Q: A cysteine sits at the start of an exposed strand in the target, Protein ApaG from Chromatiales, and a 78-residue minibinder is modelled against that site.

The target sequence is: MSFLNDFFCNAPNDPRAEAIEVIPRAVYVPQHSDPDSNRFAFGYEIRIINHGEQTVQLMNRHWRIDMGNGCIQEVRGDGVVGEQPKIAPESEHRYQSGAVIESPAGRMWGDYGFIDEQGDSFKVCIPIFHLVAPSDYRPLH

The starting binder is: NVVDLKKLLENMKEFQGHIDNAIEFYEENGFTVDISKIETSMEIDEEAEATFRARMLFKNPKTGQEDEVILTPERKAN

Backbone model:
Amino acid sequence: MSFLNDFFCNAPNDPRAEAIEVIPRAVYVPQHSDPDSNRFAFGYEIRIINHGEQTVQLMNRHWRIDMGNGCIQEVRGDGVVGEQPKIAPESEHRYQSGAVIESPAGRMWGDYGFIDEQGDSFKVCIPIFHLVAPSDYRPLH
Amino acid sequence: NVVDLKKLLENMKEFQGHIDNAIEFYEENGFTVDISKIETSMEIDEEAEATFRARMLFKNPKTGQEDEVILTPERKAN
């Protein structure tokens, strides 16, 4: 577990979580952004890879979003994109979603709630990732 | 200290902007919000500065998905 994940993730350590790898990545979407209105849209993909020996099921998510202007947005909800996927050993789940922040730069982090094959809950940290609009992406500035 | 009225009004306008942006984002993604159930609060700190907080519940009528969204100022942990 990285030092930065410990700083930004409040989920308790859990050996089951050590087998689950979460790989976020984000891209700026100029077509849905409006910088003159402080609207900076991003798409992101999350890969969730089960390196463990049990099937796990993703049940809910908790996001924290640094909007880049002194405001934090927290989001809690069931599932991801309308699904509570079961992820078998050596398998992965991928999904795509979006976020809008109020500055050219911000960040996201959080956790997922899972259940194991016995139905017992555990949490997996979502490592912090940055939302950064390219500085050279200005249509002549 | 006495709360600076001009600064209070500026902070309120900025905070309303955060609420409006969240609503716009969710409505563009098919969610709705019951405005009458949005919870807001204001706290005055020891330096006589007002800070605002909001809690919103967004619902997607097509999927049944619900997102709880909380807006707070960025502050260091005490």

How should I read the effects of changing it?

A: Every structure and outcome here is computed, so treat each as a plausible estimate rather than a measurement. Each variant is compared with the parent sequence, meaning the best design up to that point.

Q: What does Ala48Val do, in the binder's second strand?

A: It is predicted to be tolerated, with no gain, so the parent sequence stays. Neither alanine nor valine keeps up any contact with the target. Elsewhere, binder Glu68 loses its salt bridge to target Arg76, apparently at little cost.

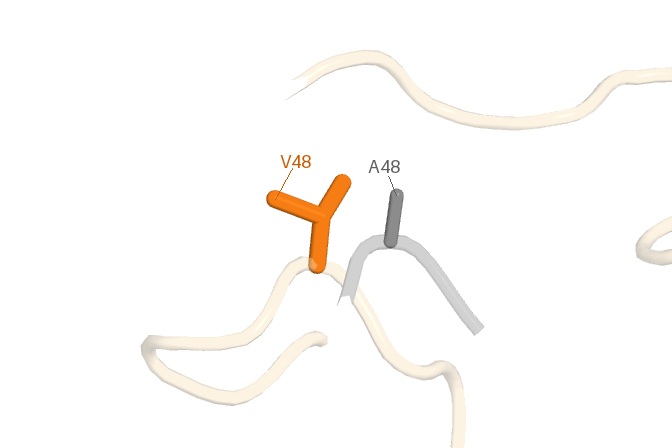
Close-up of Ala48Val, with the old side chain gray and the new one orange; target residues, blue in close-ups, are too distant to appear here. These views use one predicted model apiece and draw its polar contacts as dashes; the discussion ignores those that don't recur across predictions.

Q: And Val69Gln, in the third strand?

A: Predicted affinity decreases sharply. Binder Val69 rests against target Gln73, and with glutamine in its place the binder has no reliable placement. Valine is compact and favors strands, so a longer, polar side chain probably fits this spot poorly.

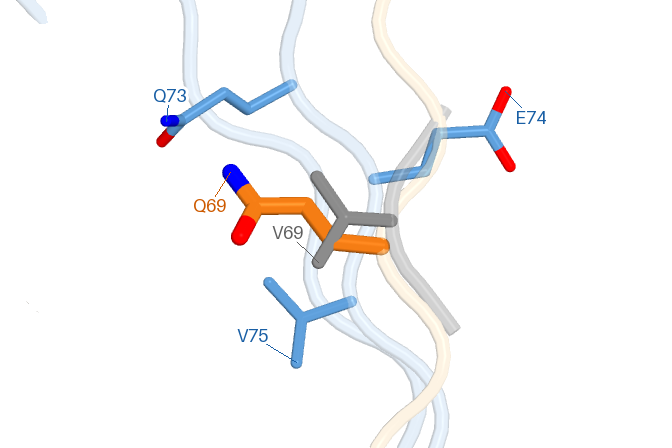
Val69Gln, shown with target Gln73, Glu74 and Val75.

Q: What about Phe25Leu/Asp67Phe/Val69Asn?

A: That is predicted to be severely damaging. In the parent sequence, Phe25 on the first helix covers target Gly98, Ala99 and Val100, while Asp67 pairs with target Arg61 and leans on Val75. The variant gives up that ring, that charge and Val69 together. Its position is uncertain, and the blame cannot be divided.

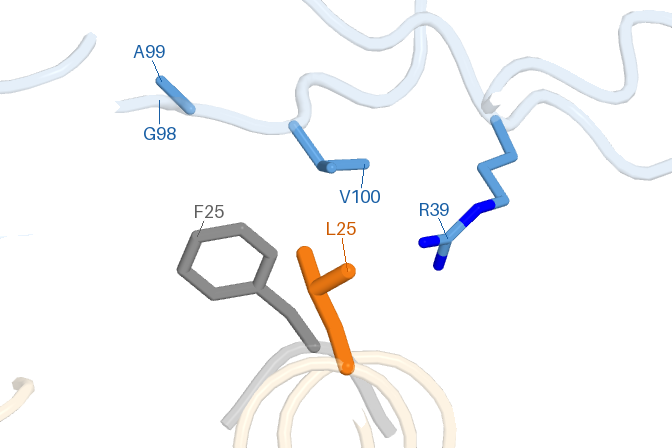
Phe25Leu laid onto the earlier design's pose, with target Arg39, Gly98, Ala99 and Val100.

Q: How does Glu24Asn/Glu68Asp/Val69Ile fare?

A: Predicted affinity decreases greatly, and no trustworthy complex emerges. Binder Glu24 ordinarily forms a salt bridge with target Arg39, and Glu68 holds target Arg76 by both backbone and side chain. Weaker charge pairing or extra bulk at position 69 could be responsible, but none of the substitutions is isolated.

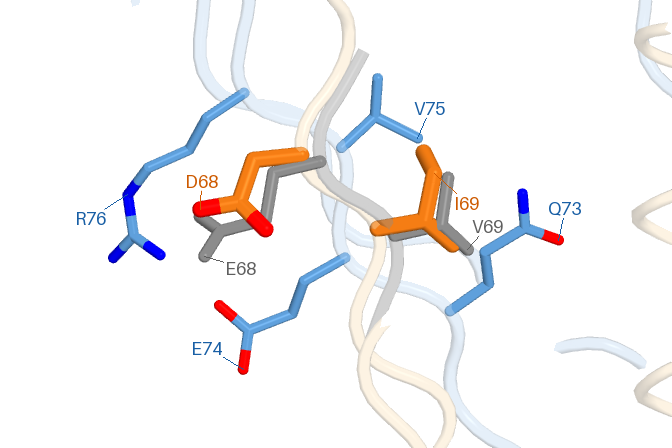
Glu68Asp and Val69Ile beside target Gln73, Glu74, Val75 and Arg76.

Q: What happens with Asn21Leu/Tyr26Leu/Glu68Lys?

A: This variant is predicted to be highly damaging. Leucine cannot make binder Asn21's hydrogen bond to target Glu102, and lysine would put a positive charge by target Arg76. Binder Tyr26 only grazes target Gln73 and Val75. These are inferences from the parent sequence, since the variant cannot be placed with confidence.

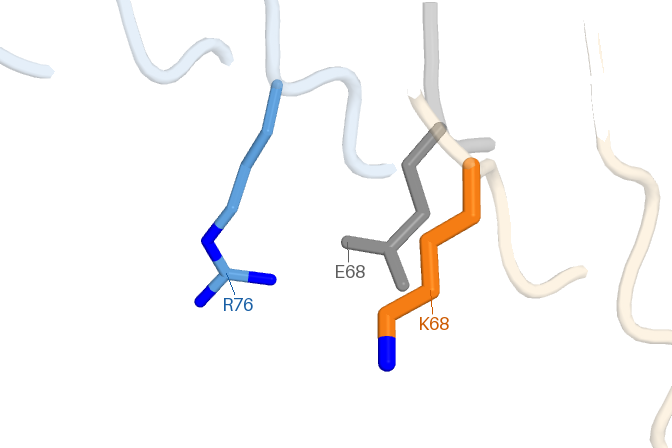
Glu68Lys laid onto the earlier design's pose, with target Arg76.

Q: And Ala22Arg/Glu68Asn/Ile70Phe?

A: There is a large decrease in predicted affinity, again without a dependable pose. Binder Ala22 lightly touches target Gln73, so arginine might crowd it. Binder Glu68 and Ile70 make backbone hydrogen bonds to target Arg76 and Glu74, pairing strand with strand, and changing both might unsettle that arrangement.

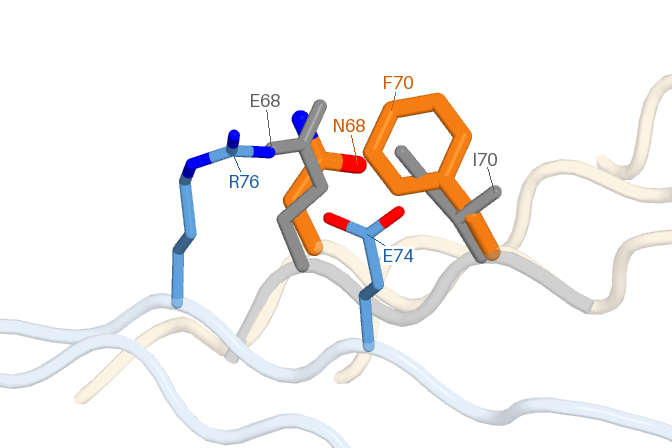
Ile70Phe and Glu68Asn laid onto the earlier design's pose, with target Glu74 and Arg76.

Q: What does Glu24Tyr do, in the first helix?

A: Predicted affinity is essentially unchanged, and the substitution is not kept. Tyrosine lies against target Arg39 where glutamate made a salt bridge, and binder Glu28 loses its bridge to that arginine too. Aromatic rings associate well with arginine, which may make up for the lost pairing.

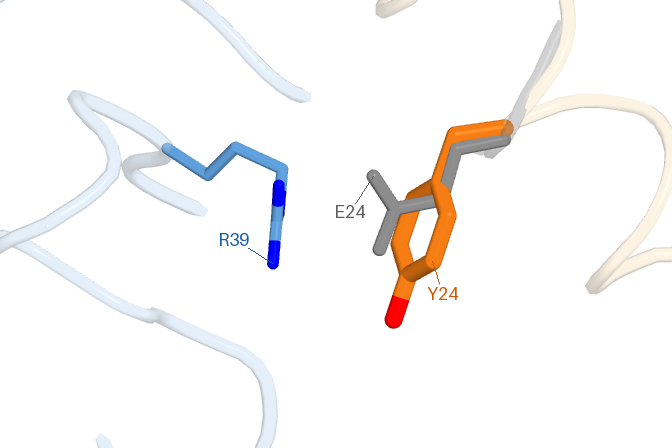
Glu24Tyr next to target Arg39.

Q: How about Phe52Leu/Leu57Ser/Thr72Glu?

A: The combination is predicted to be damaging. Binder position 72 keeps its backbone hydrogen bond to target Ile72, but the new glutamate sits near target Glu74, where repulsion is plausible. Positions 52 and 57, in the binder's second strand, have no lasting target contact before or after, though changing them could weaken the fold.

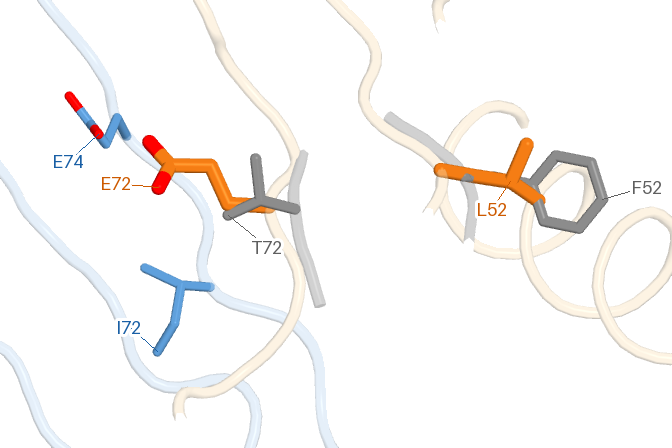
Thr72Glu and Phe52Leu, with target Ile72 and Glu74.

Q: What follows from Glu28Asp, in the first helix?

A: It is predicted to be tolerated, and the parent sequence remains. The shorter acid still forms the salt bridge with target Arg39, so exact length seems unimportant here.

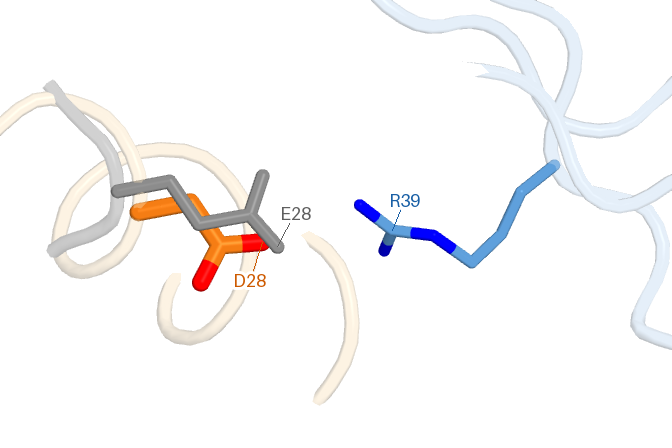
Glu28Asp beside target Arg39.

Q: And Glu14Ser/Ile35Glu/Glu66Lys?

A: Predicted affinity increases, and this becomes the parent sequence. The contacts do not explain why. Serine loses the faint touch that binder Glu14, in the first helix, had with target Asn69, and loop position 35 has no steady contact either way. In the third strand, lysine skims target Arg76, Gly77 and Asp78 just as glutamate did. All three substitutions carry forward without individual credit.

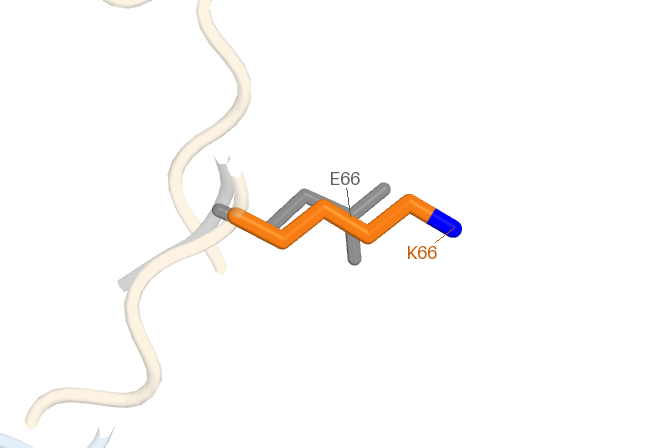
Glu66Lys, with no target residue near enough to be drawn.

Q: What comes of Asp67Ser/Glu68Asp/Leu71Val, all in the third strand?

A: Together they are predicted to be damaging. Binder Ser67 offers target Arg61 a hydrogen bond in place of a salt bridge, while Asp68 keeps the backbone bond to target Arg76. Valine hardly reaches target Cys71 and Gln73, which Leu71 presses against. Binder Asn21 and Val69 gain packing on target Glu102 and Val75, respectively, but apparently too little to compensate.

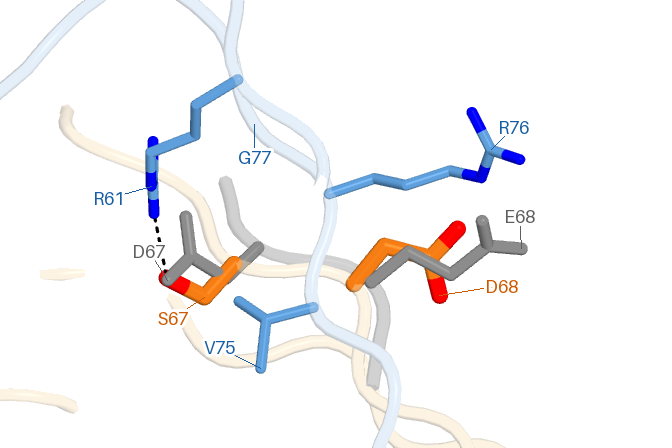
Asp67Ser and Glu68Asp, with target Arg61, Val75, Arg76 and Gly77.

Q: What about Pro73Leu, further along that strand?

A: It is predicted to be strongly advantageous and joins the parent sequence. Proline only brushes target Gly70 and Ile72, whereas leucine settles against target Gly70 and Cys71. Binder Arg75 gains a hydrogen bond to the backbone of target Asn69. Meanwhile, binder Glu74 gives up its backbone bond and packing with target Gly70, but also escapes the like charge of target Asp66. Leucine probably adds a better nonpolar fit while freeing the strand's end from proline's rigid ring.

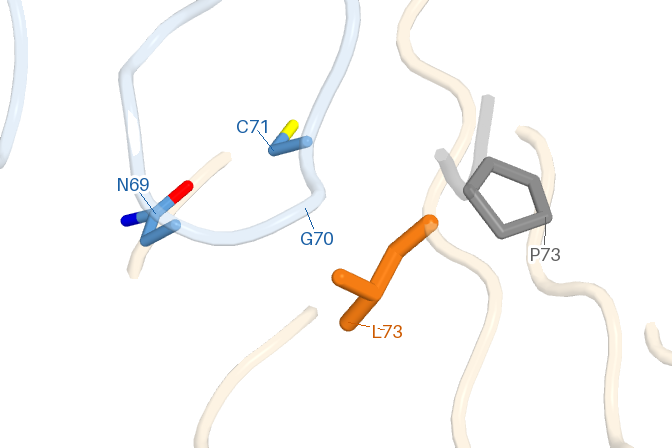
Pro73Leu with target Asn69, Gly70 and Cys71.

Q: And Glu74Pro, next door?

A: Predicted affinity decreases. Either residue makes only glancing contact with target Gly70, but binder Arg75 loses its hydrogen bond to target Asn69. Proline may restrict the backbone so that its neighbor can no longer reach.

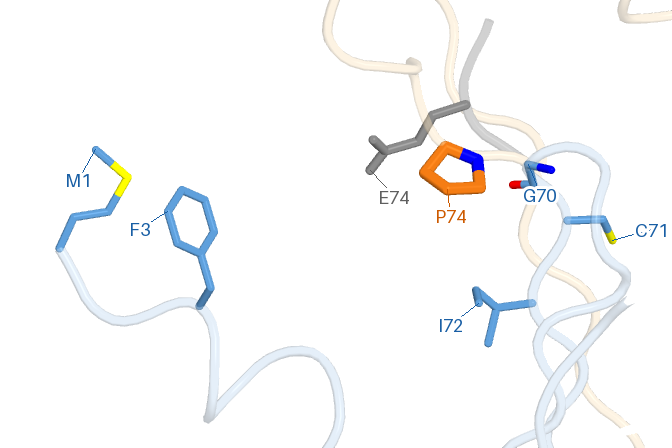
Glu74Pro with target Met1, Phe3, Gly70, Cys71 and Ile72.

Q: How does Glu49Ile do, in the second strand?

A: Predicted affinity holds level, so it is not adopted. Neither side chain engages the target consistently, much as at neighboring position 48.

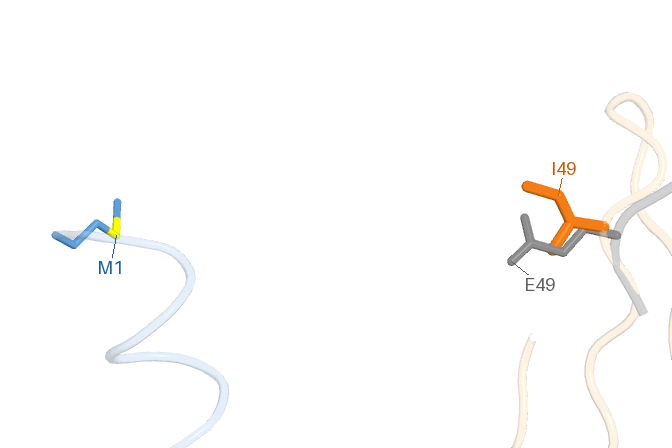
Glu49Ile, shown with target Met1.

Q: What is the effect of Glu24Lys/Lys66Glu/Leu73Pro?

A: It is predicted to be very damaging. Binder Lys24 faces target Arg39 with a like charge instead of a salt bridge, while position 66 stays marginal. Proline forfeits leucine's packing on target Gly70 and Cys71, binder Arg75 loses its hydrogen bond, and binder Glu74 returns to target Gly70 and Asp66. Undoing Leu73 likely matters, given its effect alone, but the charge reversals may contribute.

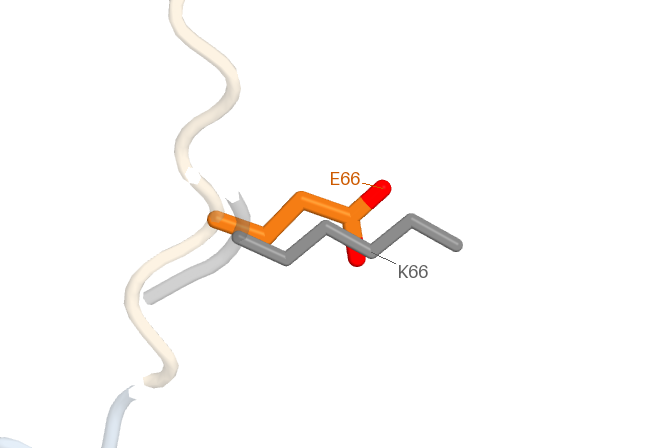
Lys66Glu, with no target residue within drawing range.

Q: And Ile70Thr?

A: This substitution is predicted to be tolerated, leaving the parent sequence in place. The hydrogen bond to target Glu74 runs between backbones and survives. Threonine branches close to the backbone as isoleucine does, which probably helps it suit the strand.

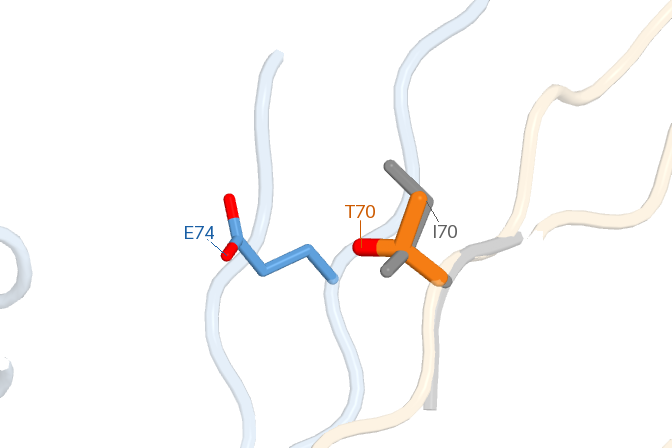
Ile70Thr beside target Glu74.

Q: What happens with Gln65Asn/Asp67Arg/Ile70Leu?

A: Predicted affinity decreases. Binder Arg67 still rests on target Val75, but puts a positive charge near target Arg61, where aspartate made a salt bridge. That is the likeliest cause, though it is not isolated. Binder position 65 grazes target Gly82 either way, and Leu70 keeps the backbone bond to target Glu74 while adding some packing there.

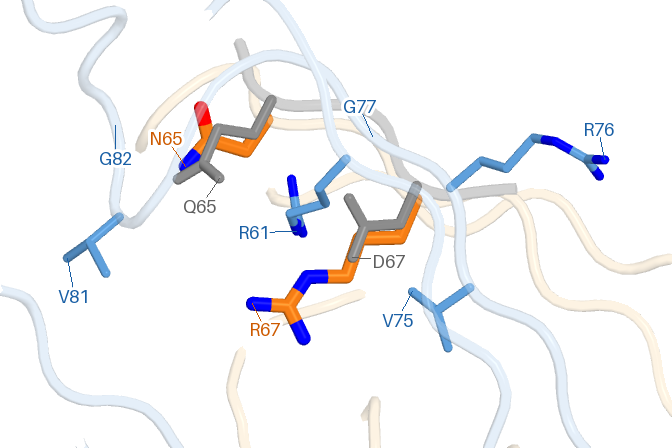
Asp67Arg and Gln65Asn, with target residues including Arg61, Val75 and Gly82.

Q: How about Ser14Glu/Lys66Glu/Leu73Pro?

A: A steep decrease in affinity is predicted. Binder Glu14 regains a light touch on target Asn69, and position 66 remains peripheral. With proline, the packing on target Gly70 and Cys71 and the bond from binder Arg75 disappear again, and binder Glu74 resumes its old contacts. The repeated pattern points to position 73, although the other reversions may add to the loss.

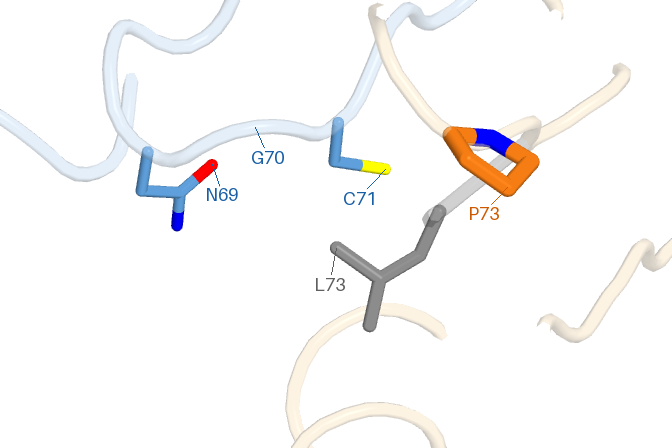
Leu73Pro with target Asn69, Gly70 and Cys71.

Q: What does Glu28Asp do in the present parent sequence?

A: Once more it is predicted to be tolerated, and it is not retained. Aspartate preserves the salt bridge to target Arg39, so either acid appears to serve in both backgrounds.

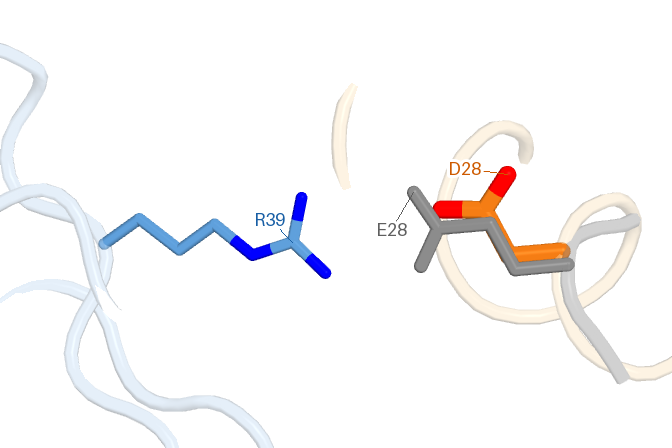
Glu28Asp, shown with target Arg39.

Q: Which design is best overall?

A: The one carrying Glu14Ser/Ile35Glu/Glu66Lys/Pro73Leu. Its predicted affinity is far above that of the starting binder, and its interface is modelled with confidence.

Its sequence is: NVVDLKKLLENMKSFQGHIDNAIEFYEENGFTVDESKIETSMEIDEEAEATFRARMLFKNPKTGQKDEVILTLERKAN

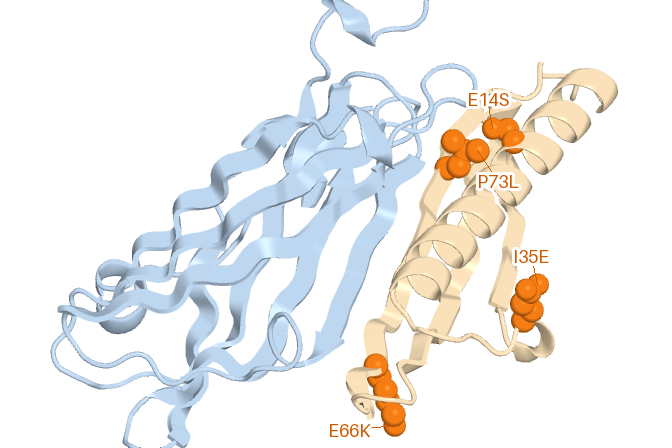
The whole final complex, with the target pale blue, the binder pale orange and the side chains that differ from the start as orange spheres.

Q: So what does this target want from a binder?

A: The predictions favor a strand that pairs with the target's own, with binder positions 68, 70 and 72 bonding to the backbone of target Arg76, Glu74 and Ile72. Position 70 accepts isoleucine or threonine. The alternating side chains appear to supply the fit: an acid at 67 for target Arg61, a compact valine at 69 against target Gln73, and leucines at 71 and 73 around target Cys71. Single substitutions support Val69 and Leu73, while the case for Asp67 and Leu71 rests on combined changes.

On the helix, the favored design keeps His18 and Asn21 hydrogen bonded to target Glu102, and Phe25 against target Val100. Near target Arg39, glutamate or tyrosine serves at binder position 24, and either acid at 28.

The predictions disfavor glutamine at binder position 69 and proline at 73 or 74, where it costs Arg75 its bond to target Asn69. More tentatively, they also argue against like charges across the interface: positive residues at binder positions 24, 67 or 68, or an acid at 72.